The target is a thioesterase family protein from Chloroflexota.

Target sequence: MIIPLSQIPAPFTSSPVAIDRSWLDPNGHVNMAYFMVISERGLDQAWTAMGIGWEYARETGLSTFAAEVHTRYLRELMGNDTPTVTFHALEVDDKRLHGVSEIRNPAEGTVAATTEQLWLHVDLSTRRVTPWPGDVRERLEAWVAAHRVLGPVDWAGRGVKMPRR

Starting minibinder: SELVYEETEKFNHKGREVIVEVEIYRNEDGSYDIDLSIKIYEDGNLLLSIKALYYSSKKSLEEVLDDVDEFIKVVLKRH

In silico complex, binder last:
Amino acid sequence: MIIPLSQIPAPFTSSPVAIDRSWLDPNGHVNMAYFMVISERGLDQAWTAMGIGWEYARETGLSTFAAEVHTRYLRELMGNDTPTVTFHALEVDDKRLHGVSEIRNPAEGTVAATTEQLWLHVDLSTRRVTPWPGDVRERLEAWVAAHRVLGPVDWAGRGVKMPRR
Amino acid sequence: SELVYEETEKFNHKGREVIVEVEIYRNEDGSYDIDLSIKIYEDGNLLLSIKALYYSSKKSLEEVLDDVDEFIKVVLKRH
């Protein structure tokens, strides 16, 4: 269900994502590979809310592909944790959406990972990047505007670099 | 910290060129920092760039390398 423009949450926050036991390493921690899956499940909800998810793709033949994903892993997740995923829309232009996400552990009040993303709008039949339809572009601009109250993201736009410890 | 592993692999997967770059640093307390980059190209065009900065405490280097291998497998399975 597309969220009415007057009700855009800042940031968008997913329902809890259930952790599959097969994602756990021998120490009972979620293997780093599956933070990507957690993120995808939470972002599916954000995409539905913005009106650019699965139903949009089915109805129009237009979708989004990630071109760049930069993730920083900050804290472990355990098998019984129920993480949530946020989405903070930073910028949209005629064919791209720039955003950031956090995988949060609400029970601890912590952030387990951050992700910066660049998304391209794509015509699935031609596999070419294509401009957003006008009504879609307007909706995404409203999400970006609503998210400005969250302030700038200091770590976004710098690229991912190895910390020296 | 000290660079203890570095590798660049180039291979073909499902008709696409994949470039994987891995750097692993060991910290003084025995923990590891991992800088992982995966780029996937089709016909010379970059389709996807994935970068992951991962921190691991209490794992051996062998266990860290296993985690990296699993990450790469999951990326390739989904693409």
């Amino acid at each position: 269900m597309i969220i009415p423009l007057s009700q855009i949450p800042a940031p968008f926050t997913s329902s809890p994502v259930a952790i599959d036991r097969s994602w756990l390493d021998p120490n009972g921690h979620v293997n780093m590979a599956y933070f990507m899956v957690i993120s995808e499940r939470g972002l599916d909800q954000a995409w539905t809310a913005m009106g650019i998810g699965w139903e949009y793709a089915r109805e129009t033949g237009l979708s989004t592909f990630a071109a760049e994903v930069h993730t920083r892993y900050l804290r472990e997740l355990m098998g019984n944790d129920t993480p949530t995923v946020t989405f903070h829309a930073l910028e949209v232009d005629d064919k791209r959406l720039h955003g950031v996400s956090e995988i949060r552990n609400p029970a601890e009040g912590t952030v387990a990972a951050t992700t910066e993303q660049l998304w391209l709008h794509v015509d699935l039949s031609t596999r070419r990047v294509t401009p957003w339809p006008g009504d879609v572009r307007e909706r995404l601009e409203a999400w970006v505007a609503a998210h400005r109250v969250l302030g700038p993201v200091d770590w976004a736009g710098r690229g991912v670099k190895m910390p020296r410890r | 910290s000290e660079l203890v592993y570095e590798e660049t692999e180039k291979f073909n997967h499902k008709g696409r060129e994949v470039i994987v770059e891995v750097e692993i640093y060991r910290n003084e307390d025995g923990s590891y920092d991992i800088d992982l980059s995966i780029k996937i190209y089709e016909d010379g065009n970059l389709l996807l760039s994935i970068k992951a900065l991962y921190y691991s405490s209490k794992k051996s280097l062998e266990e860290v390398l296993d985690d990296v291998d699993e990450f790469i497998k999951v990326v390739l399975k989904r693409h």

Every structure and every effect on binding described here was predicted by computation, not measured.

The first step made two mutations, L53P and Y55F, in the binder's fourth strand. Leu53 had formed backbone hydrogen bonds with the target's Thr71 and Tyr73 and rested against Arg72, while Tyr55 only grazed the target. The modelled interface deteriorated sharply. Pro53 touched His70 but lost the backbone bonds, and Phe55 made no steady contact. Proline has no amide hydrogen to donate, so it probably disrupted the strand pairing.

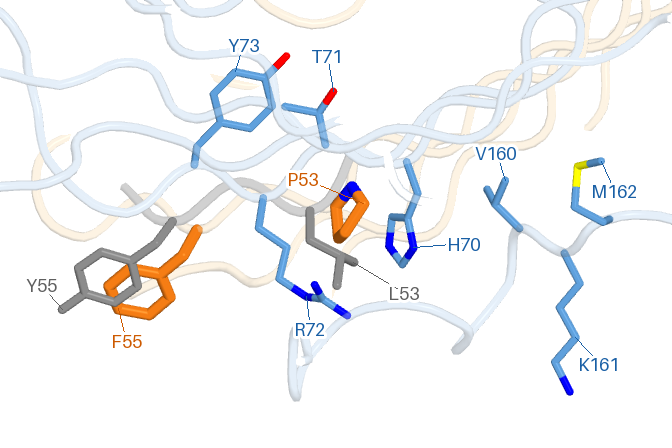
L53P and Y55F near the target's His70 to Tyr73, with old side chains in gray, new ones in orange and target residues in blue. The close-ups each come from a single predicted structure, whose polar contacts are dashed; the text goes by what most predictions agree on, which may be fewer bonds.

Next came E23L and D33A, on the second and third strands, where neither original residue had a steady target contact. The modelled interface held level, and the starting design remained the template, the best so far and the base for further mutations. Ala33 reached the target's Met162, to no apparent benefit.

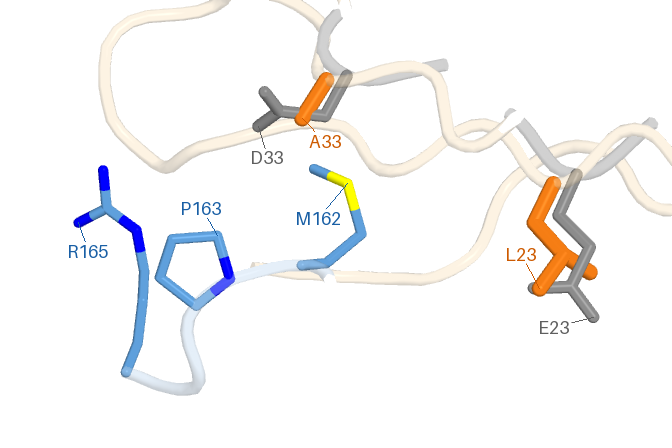
D33A and E23L, with the target's Met162, Pro163 and Arg165.

A52G and L53Y changed the strand-pairing Leu53 and its neighbor Ala52, which lightly touched the target's Met32, Thr71 and Tyr73. A large deterioration followed in the model. Tyr53 kept the backbone bonds, but the binder's Leu48 and Phe71 each lost some packing. Flexible glycine may have loosened the strand, though the tyrosine could also be responsible.

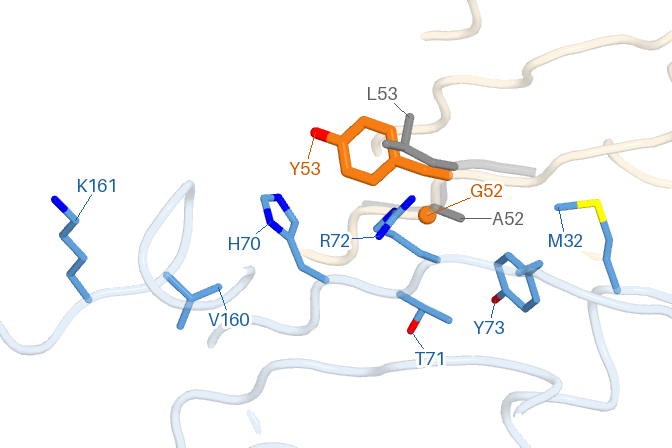
L53Y and A52G beside the target's Met32 and His70 to Tyr73.

E42W and D67L replaced two acidic residues. Glu42, on the third strand, brushed the target's Arg127, while Asp67, in the helix, hydrogen-bonded to Asn31 and lay against Met32. The modelled interface deteriorated badly. Trp42 met the target's Phe65 and Arg127, but Leu67 only skimmed Asn31, and the salt bridge from the binder's Lys59 to the target's Asp25 vanished. The new packing apparently could not repay the polar losses.

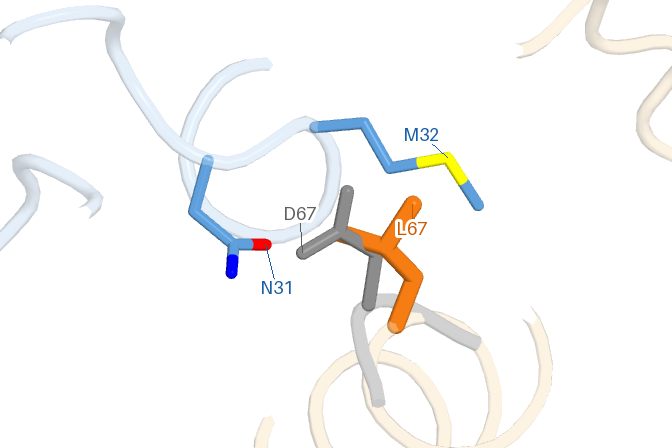
D67L with the target's Asn31 and Met32.

E42I then changed Glu42 alone, with its faint touch on the target's Arg127. This made the modelled interface deteriorate. Ile42 had no steady contact, so the glutamate may have offered a loose attraction to the arginine or supported the binder's own fold.

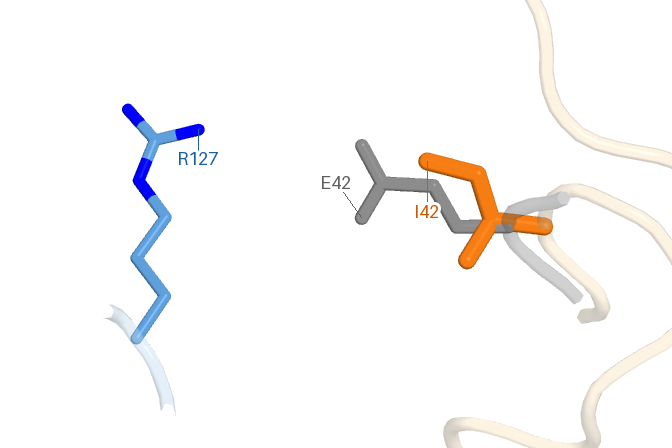
E42I near the target's Arg127.

L53E and D67E put glutamate in place of both Leu53, beside the target's Arg72, and Asp67, beside its Asn31 and Met32. The modelled interface improved, and this design became the template. Glu53 preserved the strand pairing while adding a salt bridge to Arg72 and a hydrogen bond to His70. Glu67 lay against Asn31 and Met32 and bonded to the Met32 backbone, although it came close to the like-charged Asp25. Charge complementarity at position 53 is an appealing explanation, but neither mutation was tested alone.

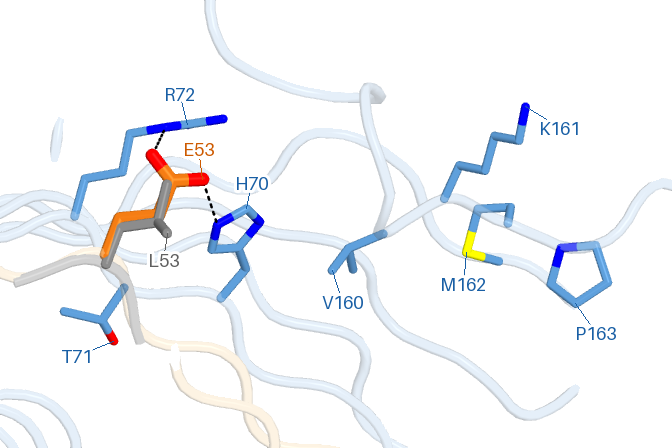
L53E beside the target's His70, Thr71 and Arg72.

The following step combined L48D, at a leucine nestled against the target's Ala66 and Ala67, with E53K, at the glutamate bridging to Arg72. The modelled interface deteriorated severely. The binder shifted, Asp48 hardly reached Ala66, and much of the backbone pairing came apart. A charge suits small nonpolar neighbors poorly, and lysine should repel arginine, so both mutations are suspects.

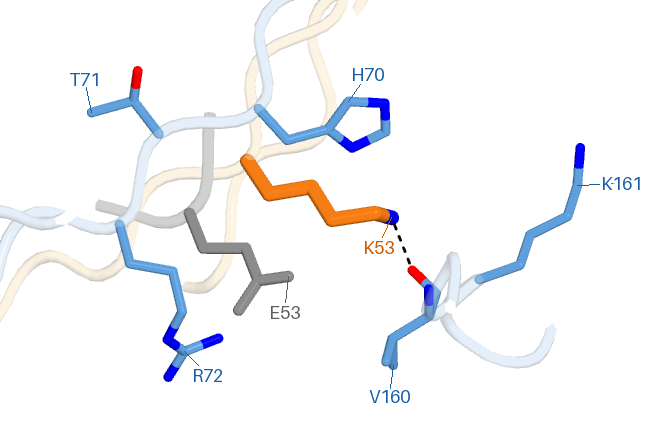
E53K with the target's His70, Thr71 and Arg72.

V75L enlarged a helix residue that sat against the target's Met36. The modelled interface was essentially unchanged, and the template kept valine. Leucine made the same contact, suggesting room for either aliphatic side chain. The binder's Arg78 gained a contact with the target's Val37, while Glu67 lost some of its own.

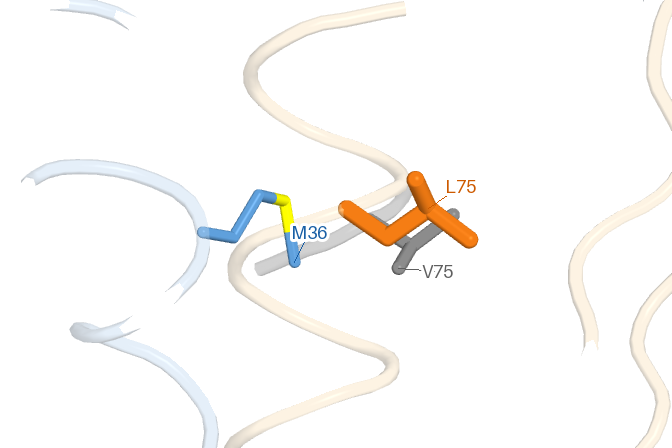
V75L against the target's Met36.

R16I and L47F altered Arg16, a second-strand residue near the target's like-charged Arg127, and Leu47, which grazed Ala66 and Ala67. In the model, the interface deteriorated greatly. Ile16 had no steady contact, and Phe47 settled against the target's Phe65. Relieving repulsion and adding aromatic packing both sound helpful, so the contacts do not explain this result.

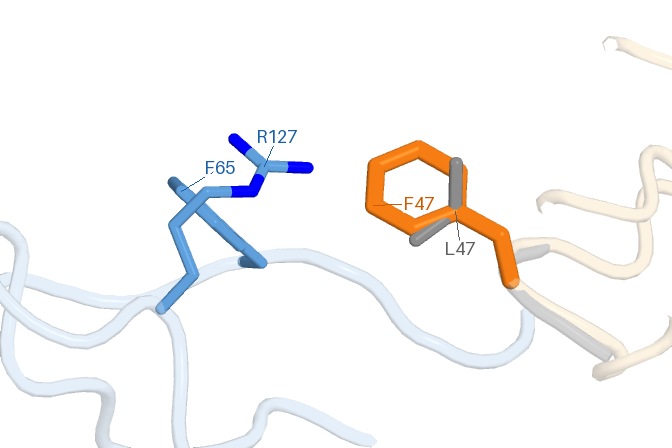
L47F with the target's Phe65 and Arg127.

K51R targeted a lysine that paired its backbone with the target's Val69 and Thr71 and leaned on His70. The modelled interface neither improved nor deteriorated, so lysine stayed. Arginine, also long and positive, reproduced those contacts.

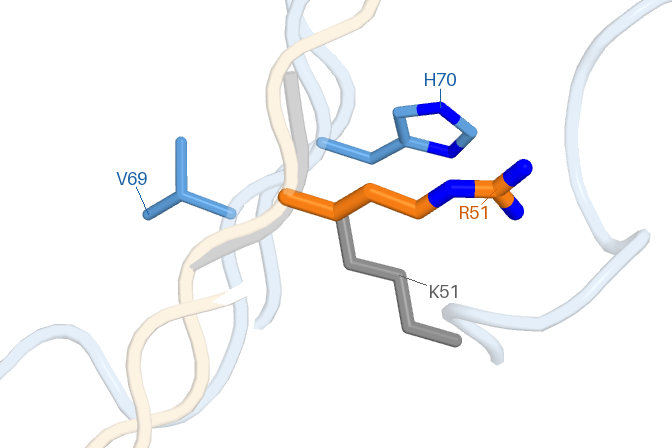
K51R beside the target's Val69 and His70.

That same Lys51, lying across the target's His70, was changed by K51Q, together with V68M at a helix residue just touching Met32. Here the modelled interface deteriorated. Gln51 retained its contacts, while Met68 had no steady ones. The lost positive charge or the bulkier helix residue might have mattered, but the pair cannot be separated.

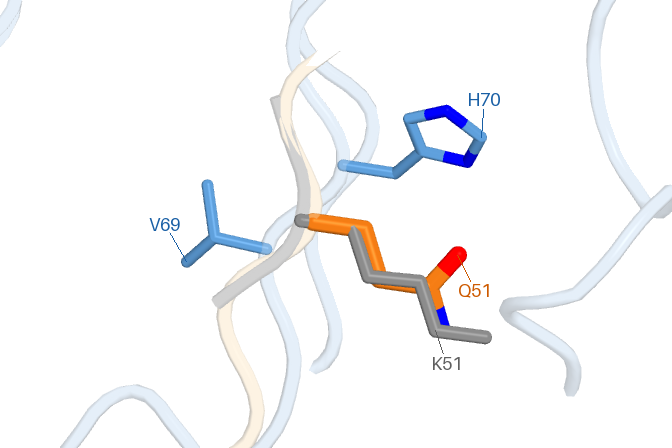
K51Q beside the target's Val69 and His70.

E42Q and F71I came next. Glu42 had no steady contact in this template, whereas the binder's Phe71 spanned the target's Met32, Ala33 and Met36. The result was a steep deterioration of the modelled interface. Ile71 no longer reached Met36, and the Lys59 salt bridge disappeared. The smaller side chain probably underfilled this hydrophobic patch, although losing Glu42 had been costly before.

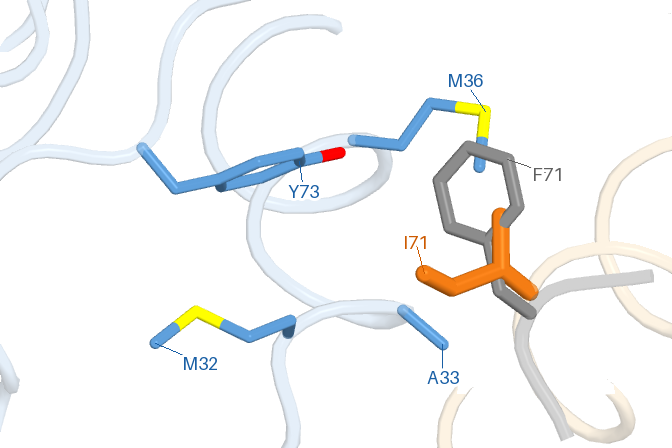
F71I among the target's Met32, Ala33, Met36 and Tyr73.

R16Y and Y54E replaced Arg16, close to the target's Arg127, and Tyr54, which rested on the target's Met32 and Tyr73. The modelled interface deteriorated. Tyr16 made no steady contact, and Glu54 touched the same partners as tyrosine had. A carboxylate is probably a poor match for those largely nonpolar neighbors, though the change at position 16 may have contributed.

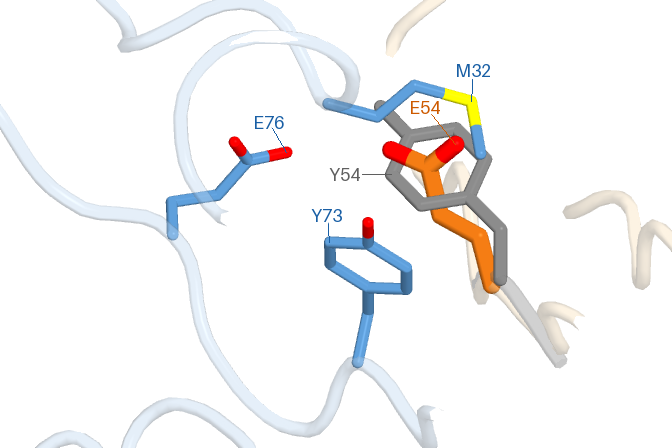
Y54E with the target's Met32, Tyr73 and Glu76.

S49I and E53W both fell on the pairing strand, where Ser49 made backbone bonds with the target's Ala67 and Val69, and Glu53 engaged His70 and Arg72. The modelled interface deteriorated by a wide margin. The backbone bonds survived, Ile49 touched the target's Glu68, and Trp53 lay against Arg72, Met162 and Pro163. However, the salt bridge and the bond to His70 were gone, suggesting that bulk was no substitute for polar complementarity.

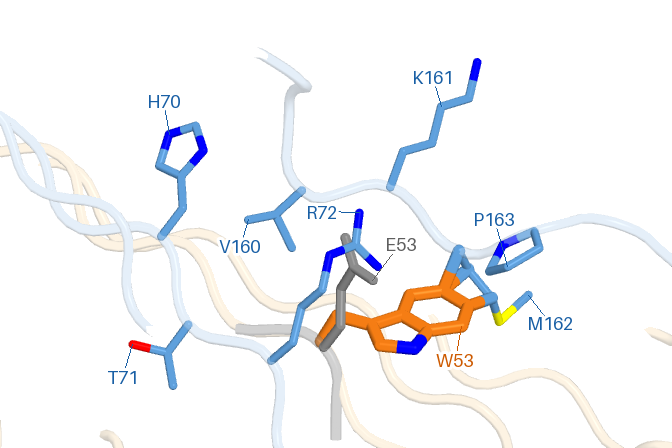
E53W with the target's His70, Arg72, Met162 and Pro163.

E42N and E70K exchanged Glu42, which lacked a steady partner, and the helix's Glu70, which touched the target's Asn31 and hydrogen-bonded to Tyr34. Deterioration of the modelled interface followed. Lys70 touched both residues without making the bond, and the binder's Val74 lost contact with Tyr34. The tyrosine may prefer a hydrogen-bond acceptor here, but position 42 again clouds the comparison.

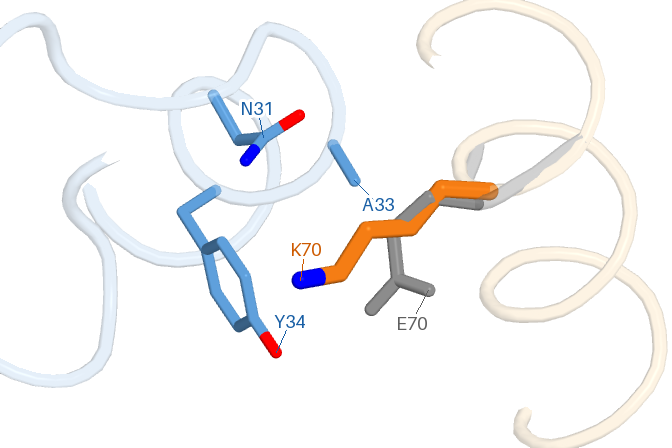
E70K near the target's Asn31, Ala33 and Tyr34.

E70M and V74I changed that same partner of the target's Tyr34, along with Val74, which sat against Ala33, Tyr34 and Met36. The modelled interface deteriorated heavily. Ile74 kept valine's contacts, while Met70 only brushed Asn31 and Ala33. The missing hydrogen bond is again a plausible cause, and crowding by isoleucine is also possible.

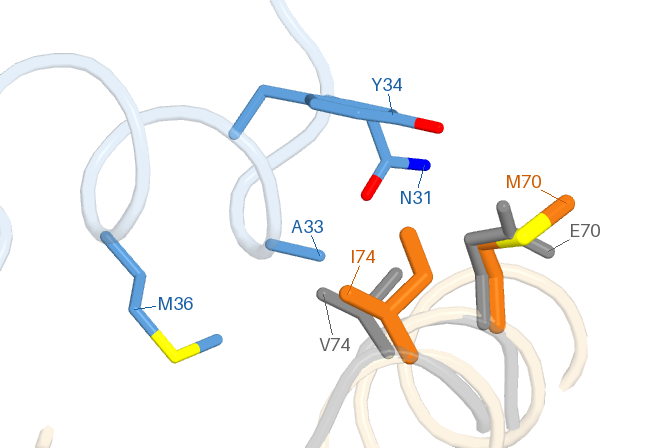
V74I and E70M with the target's Asn31, Ala33, Tyr34 and Met36.

Y54I, on its own, replaced the ring lying against the target's Met32 and Tyr73. It caused the modelled interface to deteriorate. Isoleucine still reached both residues, so hydrophobicity alone seemed insufficient. Taken with Y54E, this suggests a preference for tyrosine's broad ring or its hydroxyl.

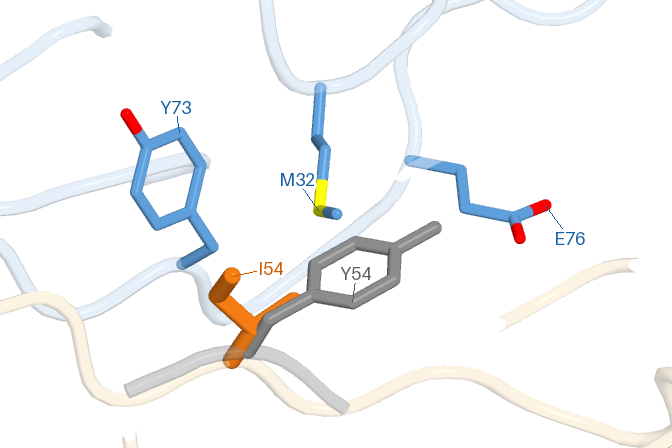
Y54I with the target's Met32, Tyr73 and Glu76.

Y55P changed the next residue along the strand, which only grazed the target's Tyr73. The modelled interface improved, and the mutation joined the template. Pro55 made the same faint contact, but the binder's Tyr54 gained a hydrogen bond to the target's Glu76, and Glu70 gained packing against Tyr34. Position 55 lies beyond the paired stretch, so proline may have steadied the backbone without sacrificing any bonds to the target.

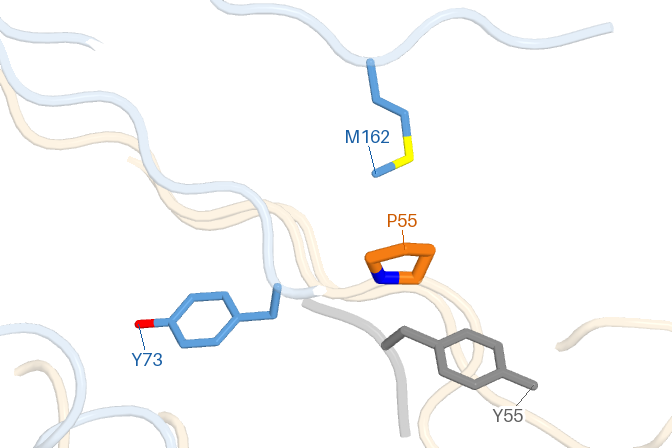
Y55P near the target's Tyr73 and Met162.

That design was the best overall. It carried L53E, Y55P and D67E, and its modelled interface was confidently predicted and greatly improved over the start.

Final sequence: SELVYEETEKFNHKGREVIVEVEIYRNEDGSYDIDLSIKIYEDGNLLLSIKAEYPSSKKSLEEVLDEVDEFIKVVLKRH

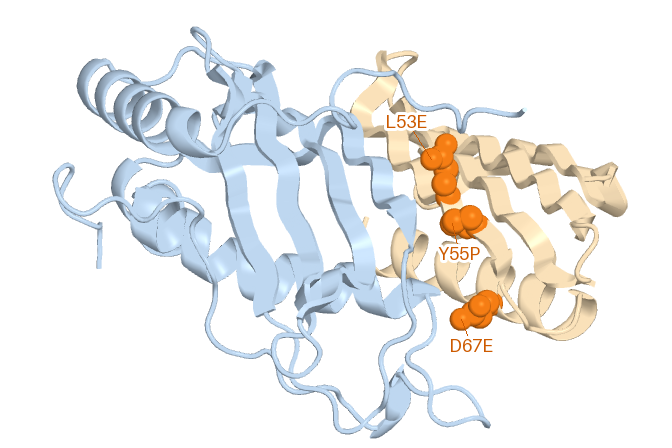
The final complex, with the target in pale blue, the binder in pale orange and side chains that differ from the start as orange spheres.

For this target, the predictions favor a binder strand whose positions 49, 51 and 53 pair with the target's backbone from Ala67 to Tyr73. Along it, they favor leucine at 48, lysine or arginine at 51, glutamate at 53 facing His70 and Arg72, tyrosine at 54 and proline at 55. The binder's helix should cover the target's Met32, Ala33 and Met36 with phenylalanine at 71, valine at 74 and valine or leucine at 75. Around that patch, the best model placed Glu67 by the target's Met32 backbone, Glu70 by Tyr34, Lys59 by Asp25 and Arg78 by Glu40.

The predictions argue against replacing the binder's Glu42 or Tyr54. With less certainty, because the mutations came in pairs, they also discourage proline or glycine within the paired stretch, a charge at 48, a smaller residue at 71, and trading the acids at 53, 67 and 70 for positive or hydrophobic side chains.